# Side-chain swaps in a minibinder against a Sphingomonas transcriptional repressor

The target is a transcriptional repressor from Sphingomonas, possibly a single domain of it.

Target sequence: MIRAAVPARRRCGEIDELVHGILAAGGRPLSAYDIAARASERTARVVPAQVYRTLARLMRQRRALRIEMLGAYVPCPASADLCLVCLECHGVQLIADEALRSIRDHAAGRRFRLTAAPVEAGGLCDACARVGDTNDTGGSMR

Starting minibinder: MIKVTKSEFEIVPPAPEAPASEESERLKVELPNGKTEYLFLGGDYVEIYDEDGNTVDSLSDADEDELYKFAEEFLNEQ

This is the structural model for those sequences.
């Protein structure tokens, strides 16, 4: 096979803005593989290794946040203290909540220091909780 | 016009959170001013980053073009 393997050029920072734009346009958390696939639809082939490097840069710049429960990424909001993760549909809500200061103080009392990252809390959104209710009532509801 | 004074091919560990299969190939290049730049090879792209992994804003367009040509010549020799 004869191939003219001339790579596409990107100016410094173009892939960072491409990845961030994909995250910002999304309504859901995206994995690095999801991001690579979406980026490759728009431009020449982008591989997961490039996306992971880009996400590491964006997180150092506080422009992206990893949702540890999902292994997926969201754009970083101006402030967020709590990350609510639906364990069924994987929807994510980012909330600023000063009540988490008491949790940080409690941890400090145990000689443990929480990171600056939002606290993740797993549960069920209302829609997923309603499905569970209907599935659990093999008999009837009254 | 910039000239690469020294180069070394490297396989580096994956970025944070990446699976082990996502190793990166790069050229570590030295420039006359003593600075080191990294030319990452992968996908359909060559990407230029500094020693800290940041984008390099200080390179002129002509200098960037020379580094891209250097990487392209390396890839064509493979």
């Amino acid at each position: 096979m004869i191939r003219a393997a001339v790579p596409a050029r990107r100016r410094c920072g173009e892939i960072d803005e491409l990845v961030h734009g994909i995250l910002a346009a999304g309504g859901r958390p995206l994995s690095a593989y999801d991001i690579a696939a979406r980026a490759s639809e728009r431009t020449a082939r982008v591989v997961p290794a490039q996306v992971y490097r880009t996400l590491a840069r964006l997180m150092r710049q506080r422009r992206a946040l990893r949702i540890e429960m999902l292994g997926a990424y969201v754009p970083c909001p101006a402030s967020a203290d709590l990350c609510l993760v639906c364990l069924e549909c994987h929807g994510v809500q980012l909330i600023a909540d000063e009540a988490l200061r008491s949790i940080r103080d409690h941890a400090a009392g145990r000689r443990f220091r929480l990171t600056a990252a939002p606290v993740e809390a797993g549960g069920l959104c209302d829609a997923c909780a309603r499905v569970g209710d209907t599935n659990d009532t093999g008999g009837s509801m009254r | 016009m910039i000239k690469v004074t020294k180069s070394e091919f490297e396989i580096v560990p994956p970025a944070p959170e990446a699976p082990a299969s996502e190793e990166s190939e790069r050229l570590k290049v030295e420039l006359p001013n003593g600075k080191t730049e990294y030319l990452f090879l992968g996908g359909d792209y060559v990407e230029i980053y500094d020693e800290d992994g940041n984008t390099v804003d200080s390179l002129s367009d002509a200098d960037e073009d020379e580094l891209y040509k250097f990487a392209e010549e390396f890839l064509n020799e493979q």

All structures and binding changes here are computed predictions, not measurements.

## Mutant 1: A15->L and Y68->E

Binder loop residue A15 rests against target Y52 and R53. Y68, on the binder's helix, lies along target R9 and R10 and hydrogen-bonds to the R10 backbone.

Predicted affinity is far lower than for the starting design, and no reliable bound arrangement emerges. Crowding by leucine or loss of the tyrosine's contacts could each be responsible.

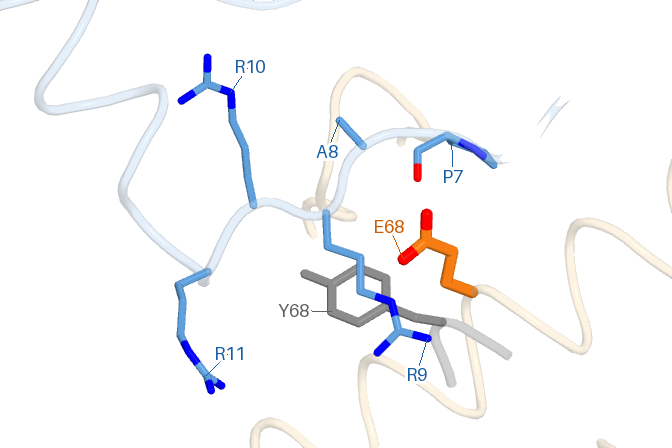
Y68->E overlaid on the earlier pose near target R9, R10 and R11, with the old side chain gray, the new one orange and target residues blue. Only one of the repeated predictions is pictured each time, with dashes for its possible hydrogen bonds; the description keeps to bonds found in a majority of the models.

## Mutant 2: Y45->I and E47->Q

Both swaps fall on the binder's fourth strand. Y45 touches target A8, R10, A44, R45, V46 and Q50 and hydrogen-bonds to R10 and T43. Binder E47 contacts target I15, hydrogen-bonds to Q50 and forms a salt bridge with R53.

Computed binding is about unchanged, so the start remains the best design so far. The isoleucine meets target I15, A44, V46 and Q50, while the glutamine hydrogen-bonds to target T54. New contacts may offset the lost ones.

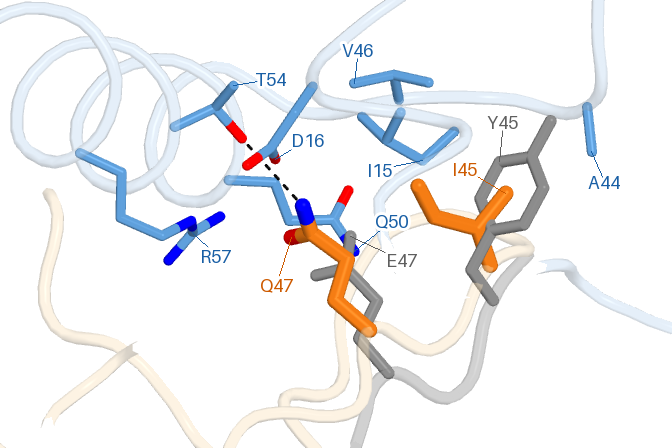
Y45->I and E47->Q beside target I15, A44, V46, Q50 and T54.

## Mutant 3: F40->D

F40, on the binder's third strand, lies against target R53.

Computed binding goes down sharply, and the binder cannot be placed with confidence. Aspartate could in principle pair with arginine, but the ring's broad face probably supports that long side chain better.

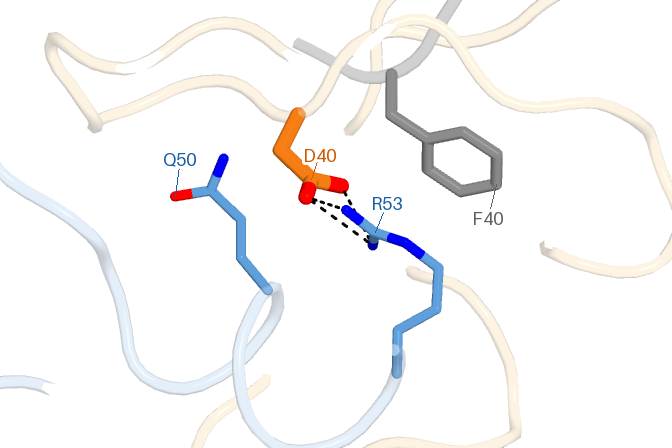
F40->D with target Q50 and R53.

## Mutant 4: E17->K and Y49->F

Binder loop residue E17 makes a salt bridge with target R66, close to the like charge of target E68. Y49, on the binder's fourth strand, touches and hydrogen-bonds to target R57.

This pair has much lower predicted affinity and no dependable pose. Lysine may repel R66, and phenylalanine lacks the hydroxyl for bonding to R57, but their effects cannot be separated.

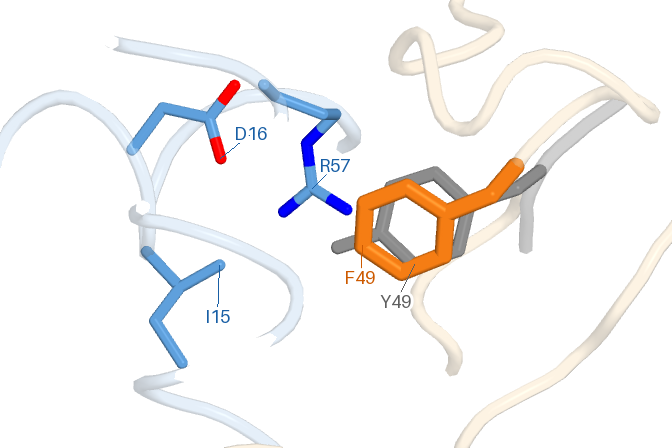
Y49->F superimposed on the earlier pose, near target I15, D16 and R57.

## Mutant 5: P19->A and Q78->E

Binder loop residue P19 sits against target Y52, while Q78, at the binder's end, makes no lasting target contact.

Predicted affinity is far lower, with the binding geometry uncertain. Losing proline's contact and its stiffening of the loop seems the likelier cause, though neither swap is tested alone.

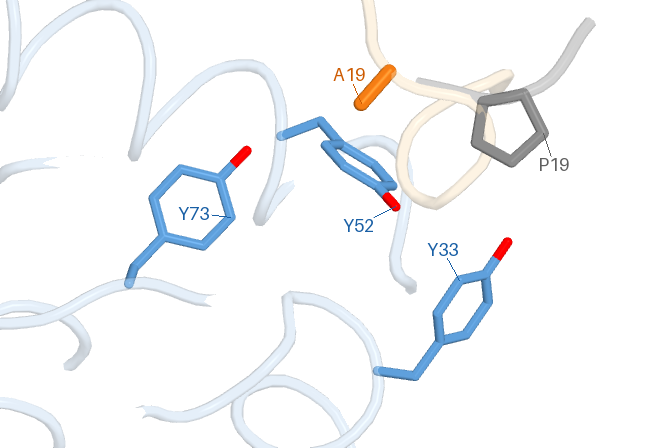
P19->A laid over the earlier pose, with target Y33, Y52 and Y73.

## Mutant 6: G42->N

G42, in the binder's third strand, only grazes target V47 and Q50.

The swap sends computed binding down steeply and leaves no trustworthy complex. There may be no room for a side chain, or the backbone may need a shape that glycine adopts most easily.

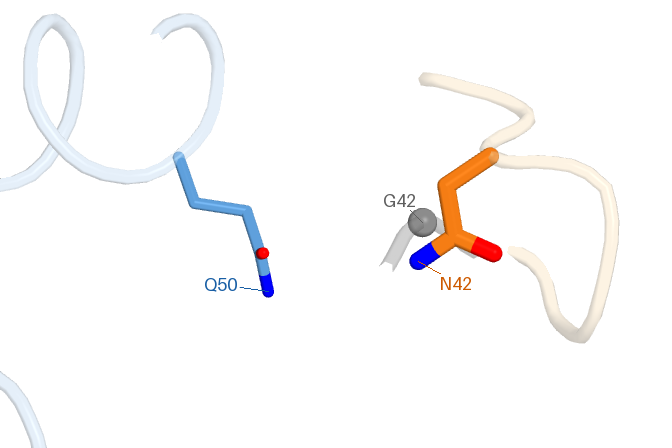
G42->N next to target Q50.

## Mutant 7: A15->L

Binder A15, the loop residue against target Y52 and R53, now changes alone.

Predicted affinity is again much lower, and the pose is unresolved. Leucine by itself therefore suffices for a loss like that of mutant 1, probably because it overfills a space suited to a methyl group.

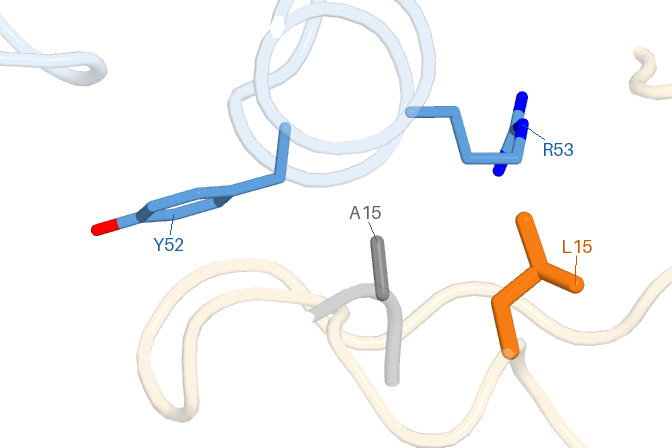
A15->L overlaid on the earlier pose, beside target Y52 and R53.

## Mutant 8: E17->F and Y45->S

In the binder's loop, E17 pairs with target R66 near the acidic E68. On its fourth strand, Y45 spreads across target A8, R10, A44 to V46, and Q50.

Computed binding goes up, making this the best design so far, and both swaps carry forward. The phenylalanine lies against target M59 and R66, and the serine hydrogen-bonds to target R10 and Q50. The new ring plausibly adds nonpolar contact while removing repulsion from E68, although the gain could come from either swap.

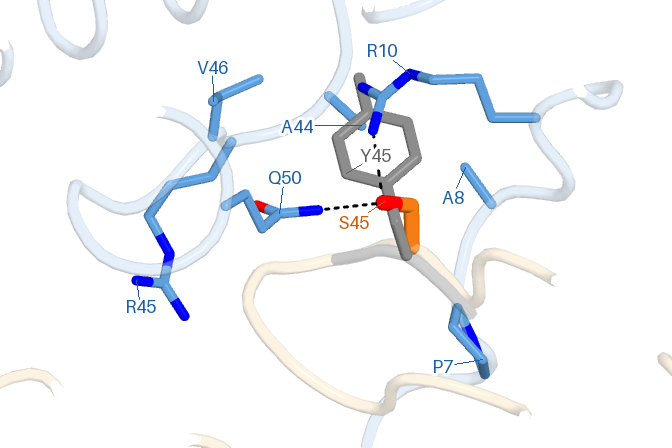
Y45->S among target A8, R10, A44, R45 and Q50.

## Mutant 9: V46->S and E47->V

On the fourth strand, binder V46 touches target P7 and shares a backbone hydrogen bond with A8. Binder E47 now forms a salt bridge with target R10, contacts I15 and hydrogen-bonds to Q50.

Against mutant 8, predicted affinity is far lower. No clear pose results. Serine may offer P7 too little nonpolar surface, and valine cannot reproduce glutamate's polar bonds.

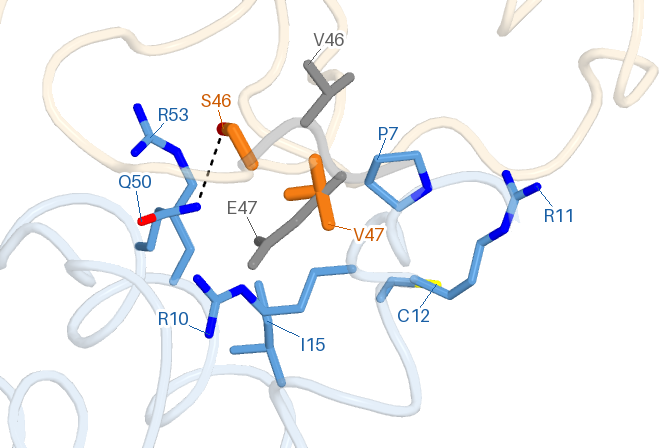
V46->S and E47->V with target P7, R10, I15 and Q50.

## Mutant 10: P16->M and F17->L

In the binder's loop, P16 lightly brushes target Y52 and A56, and its neighbor F17 leans on target M59 and R66.

Computed binding goes down a long way, leaving the binder's position uncertain. Methionine may loosen the loop, while leucine may cover less of the target than the ring does.

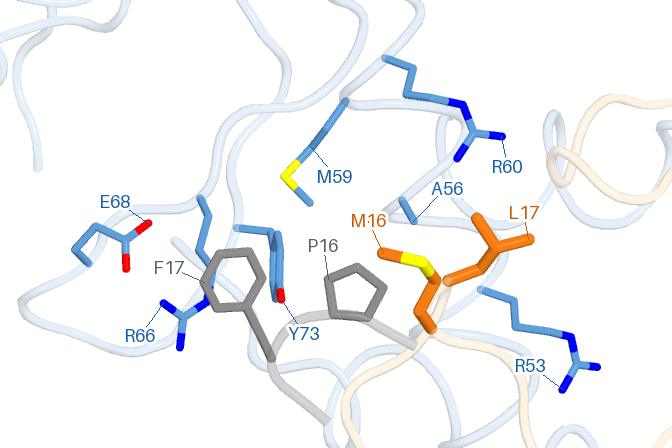
P16->M and F17->L superimposed on the earlier pose, near target A56, M59 and R66.

## Mutant 11: F17->L and F40->L

The binder's loop residue F17 contacts target M59 and R66, and its third-strand F40 contacts target R53.

With leucine at both sites, predicted affinity is much lower and no convincing complex forms. Flat rings may suit these arginines better than branched chains do, but neither swap is isolated.

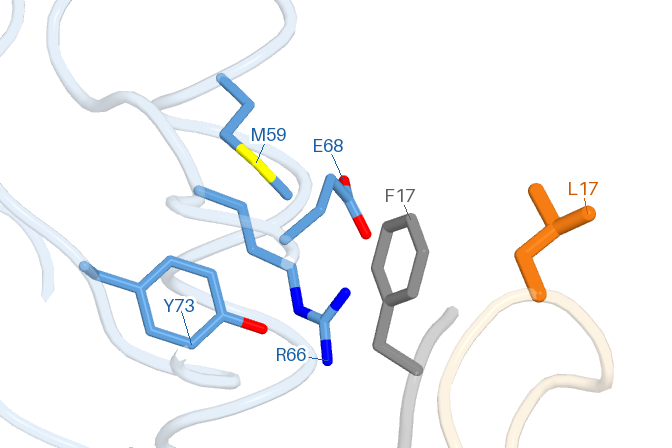
F17->L laid over the earlier pose, with target M59, R66, E68 and Y73.

## Mutant 12: Y49->E

Binder Y49 reaches from the fourth strand to touch and hydrogen-bond with target R57.

Predicted affinity is higher than for mutant 8, and the swap joins the best design so far. The glutamate forms salt bridges with target R53 and R57, while binder S45 loses its hydrogen bonds to target R10 and Q50. An acid suits this basic patch, but replacing a bulky ring with a flexible polar chain could also explain the gain.

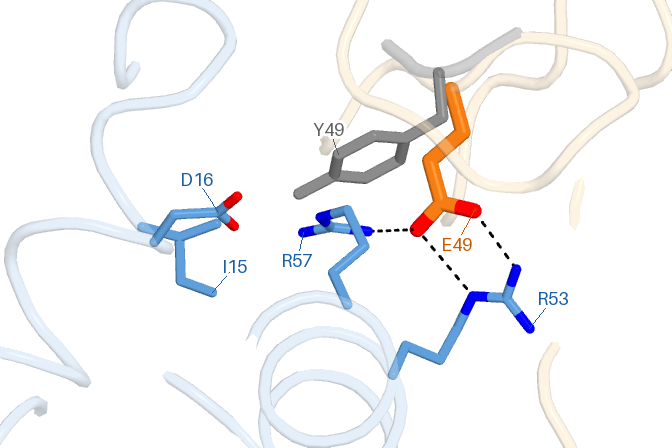
Y49->E near target I15, D16, R53 and R57.

## Mutant 13: F40->D and D44->V

Third-strand binder residue F40 supports target R53. D44, in a binder loop, makes backbone hydrogen bonds with target A8 and R45, touches A44 and forms a salt bridge with R45.

Computed binding goes down heavily, with no reliable placement. F40->D causes a large predicted loss alone in mutant 3, so this result says little about valine.

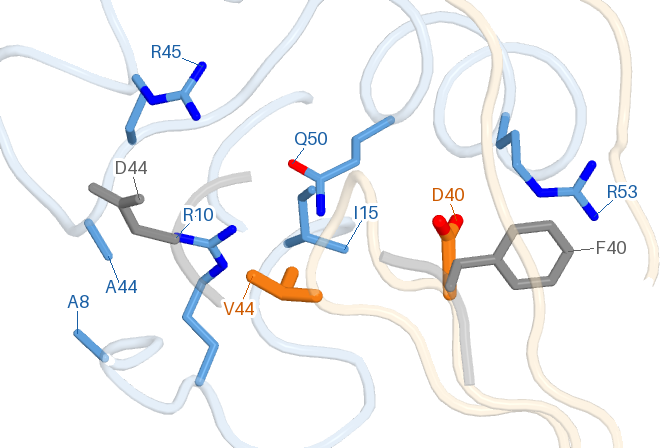
F40->D and D44->V overlaid on the earlier pose, with target A8, A44, R45 and R53.

## Mutant 14: E49->Q

Binder E49, on the fourth strand, pairs its charge with target R53 and R57.

Predicted affinity stays about level, and mutant 12 remains the best design so far. Glutamine only skims those arginines, while binder V46 regains its backbone bond to target A8. The salt bridges thus appear dispensable: shedding tyrosine may matter more, or shifts elsewhere may compensate.

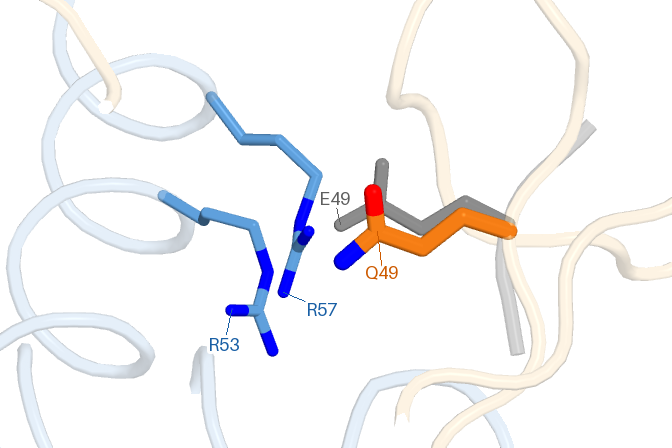
E49->Q beside target R53 and R57.

## Mutant 15: V46->L and E47->W

On the fourth strand, binder V46 now scarcely reaches target P7. Binder E47 touches target I15 and forms a salt bridge with R10.

Computed binding goes up, and both swaps enter the best design so far. Leucine settles against P7, and its backbone hydrogen-bonds to the backbones of target A8 and R10. Tryptophan lies against target R10 and Q50. Together, the larger side chains may hold the strand more snugly along the target loop.

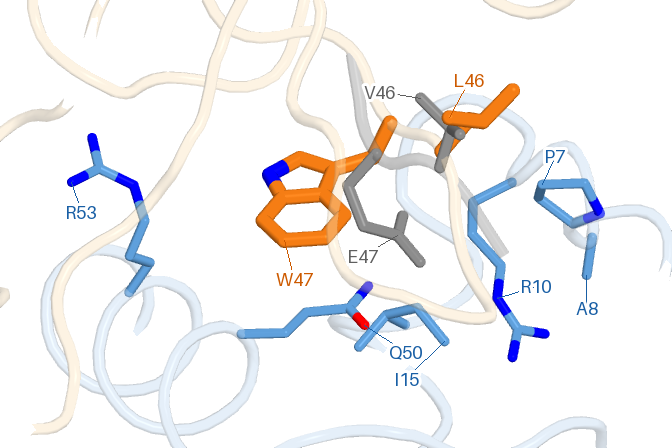
V46->L and E47->W with target P7, A8, R10 and Q50.

## Mutant 16: Y68->I

From the binder's helix, Y68 contacts target R9 and R10 and hydrogen-bonds to the R10 backbone.

Compared with mutant 15, predicted affinity is far lower. Isoleucine keeps only the R9 contact, and binder L46 loses its backbone bonds to target A8 and R10. Tyrosine's reach and hydroxyl probably help pin that target loop against the strand.

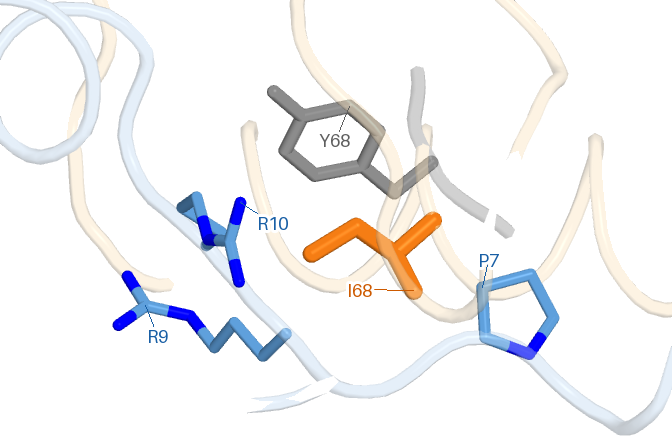
Y68->I near target P7, R9 and R10.

## Mutant 17: W47->N and E72->Q

The binder's fourth-strand W47 rests on target R10 and Q50, and its helix residue E72 forms a salt bridge with target R9.

Computed binding goes down, so neither swap is kept. Asparagine instead hydrogen-bonds to the backbone of target G13, and glutamine touches target P7. These contacts apparently fail to replace the ring's surface, the charge pair, or both.

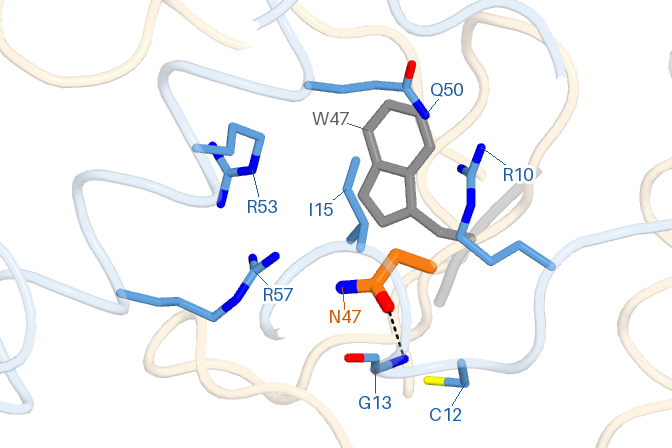
W47->N among target R10, G13, I15 and Q50.

## The best design and what the predictions favor

Mutant 15 is the best overall, with a confidently modelled interface and far higher predicted affinity than the start. It carries E17->F, Y45->S, V46->L, E47->W and Y49->E.

Final sequence: MIKVTKSEFEIVPPAPFAPASEESERLKVELPNGKTEYLFLGGDSLWIEDEDGNTVDSLSDADEDELYKFAEEFLNEQ

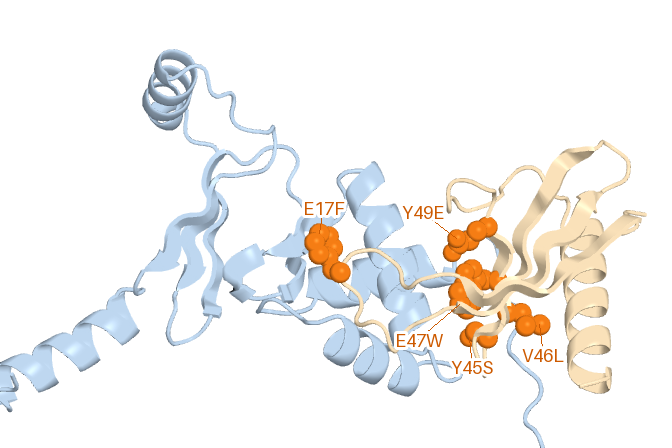
The whole final complex, with the target pale blue, the binder pale orange and side chains that differ from the start as orange spheres.

The predictions favor aromatic rings against this target's arginines: binder F17 at target R66 and M59, binder F40 at target R53, and binder W47 and Y68 around target R10. Single swaps support F40 and Y68, whereas the evidence for F17 and W47 comes from pairs.

Along the binder's fourth strand, the favored combination also has a small polar residue at 45, leucine at 46 with its backbone paired to the target loop, and glutamate or glutamine at 49. The binder's helix presents acidic E64, D65 and E72 to target R9 and R11, though their individual worth is untested.

The predictions argue against enlarging binder A15 or G42 and against removing the rings at 40 and 68. Less directly, they favor keeping binder P16 and P19 near target A56 and Y52, and avoiding lysine or leucine at binder position 17.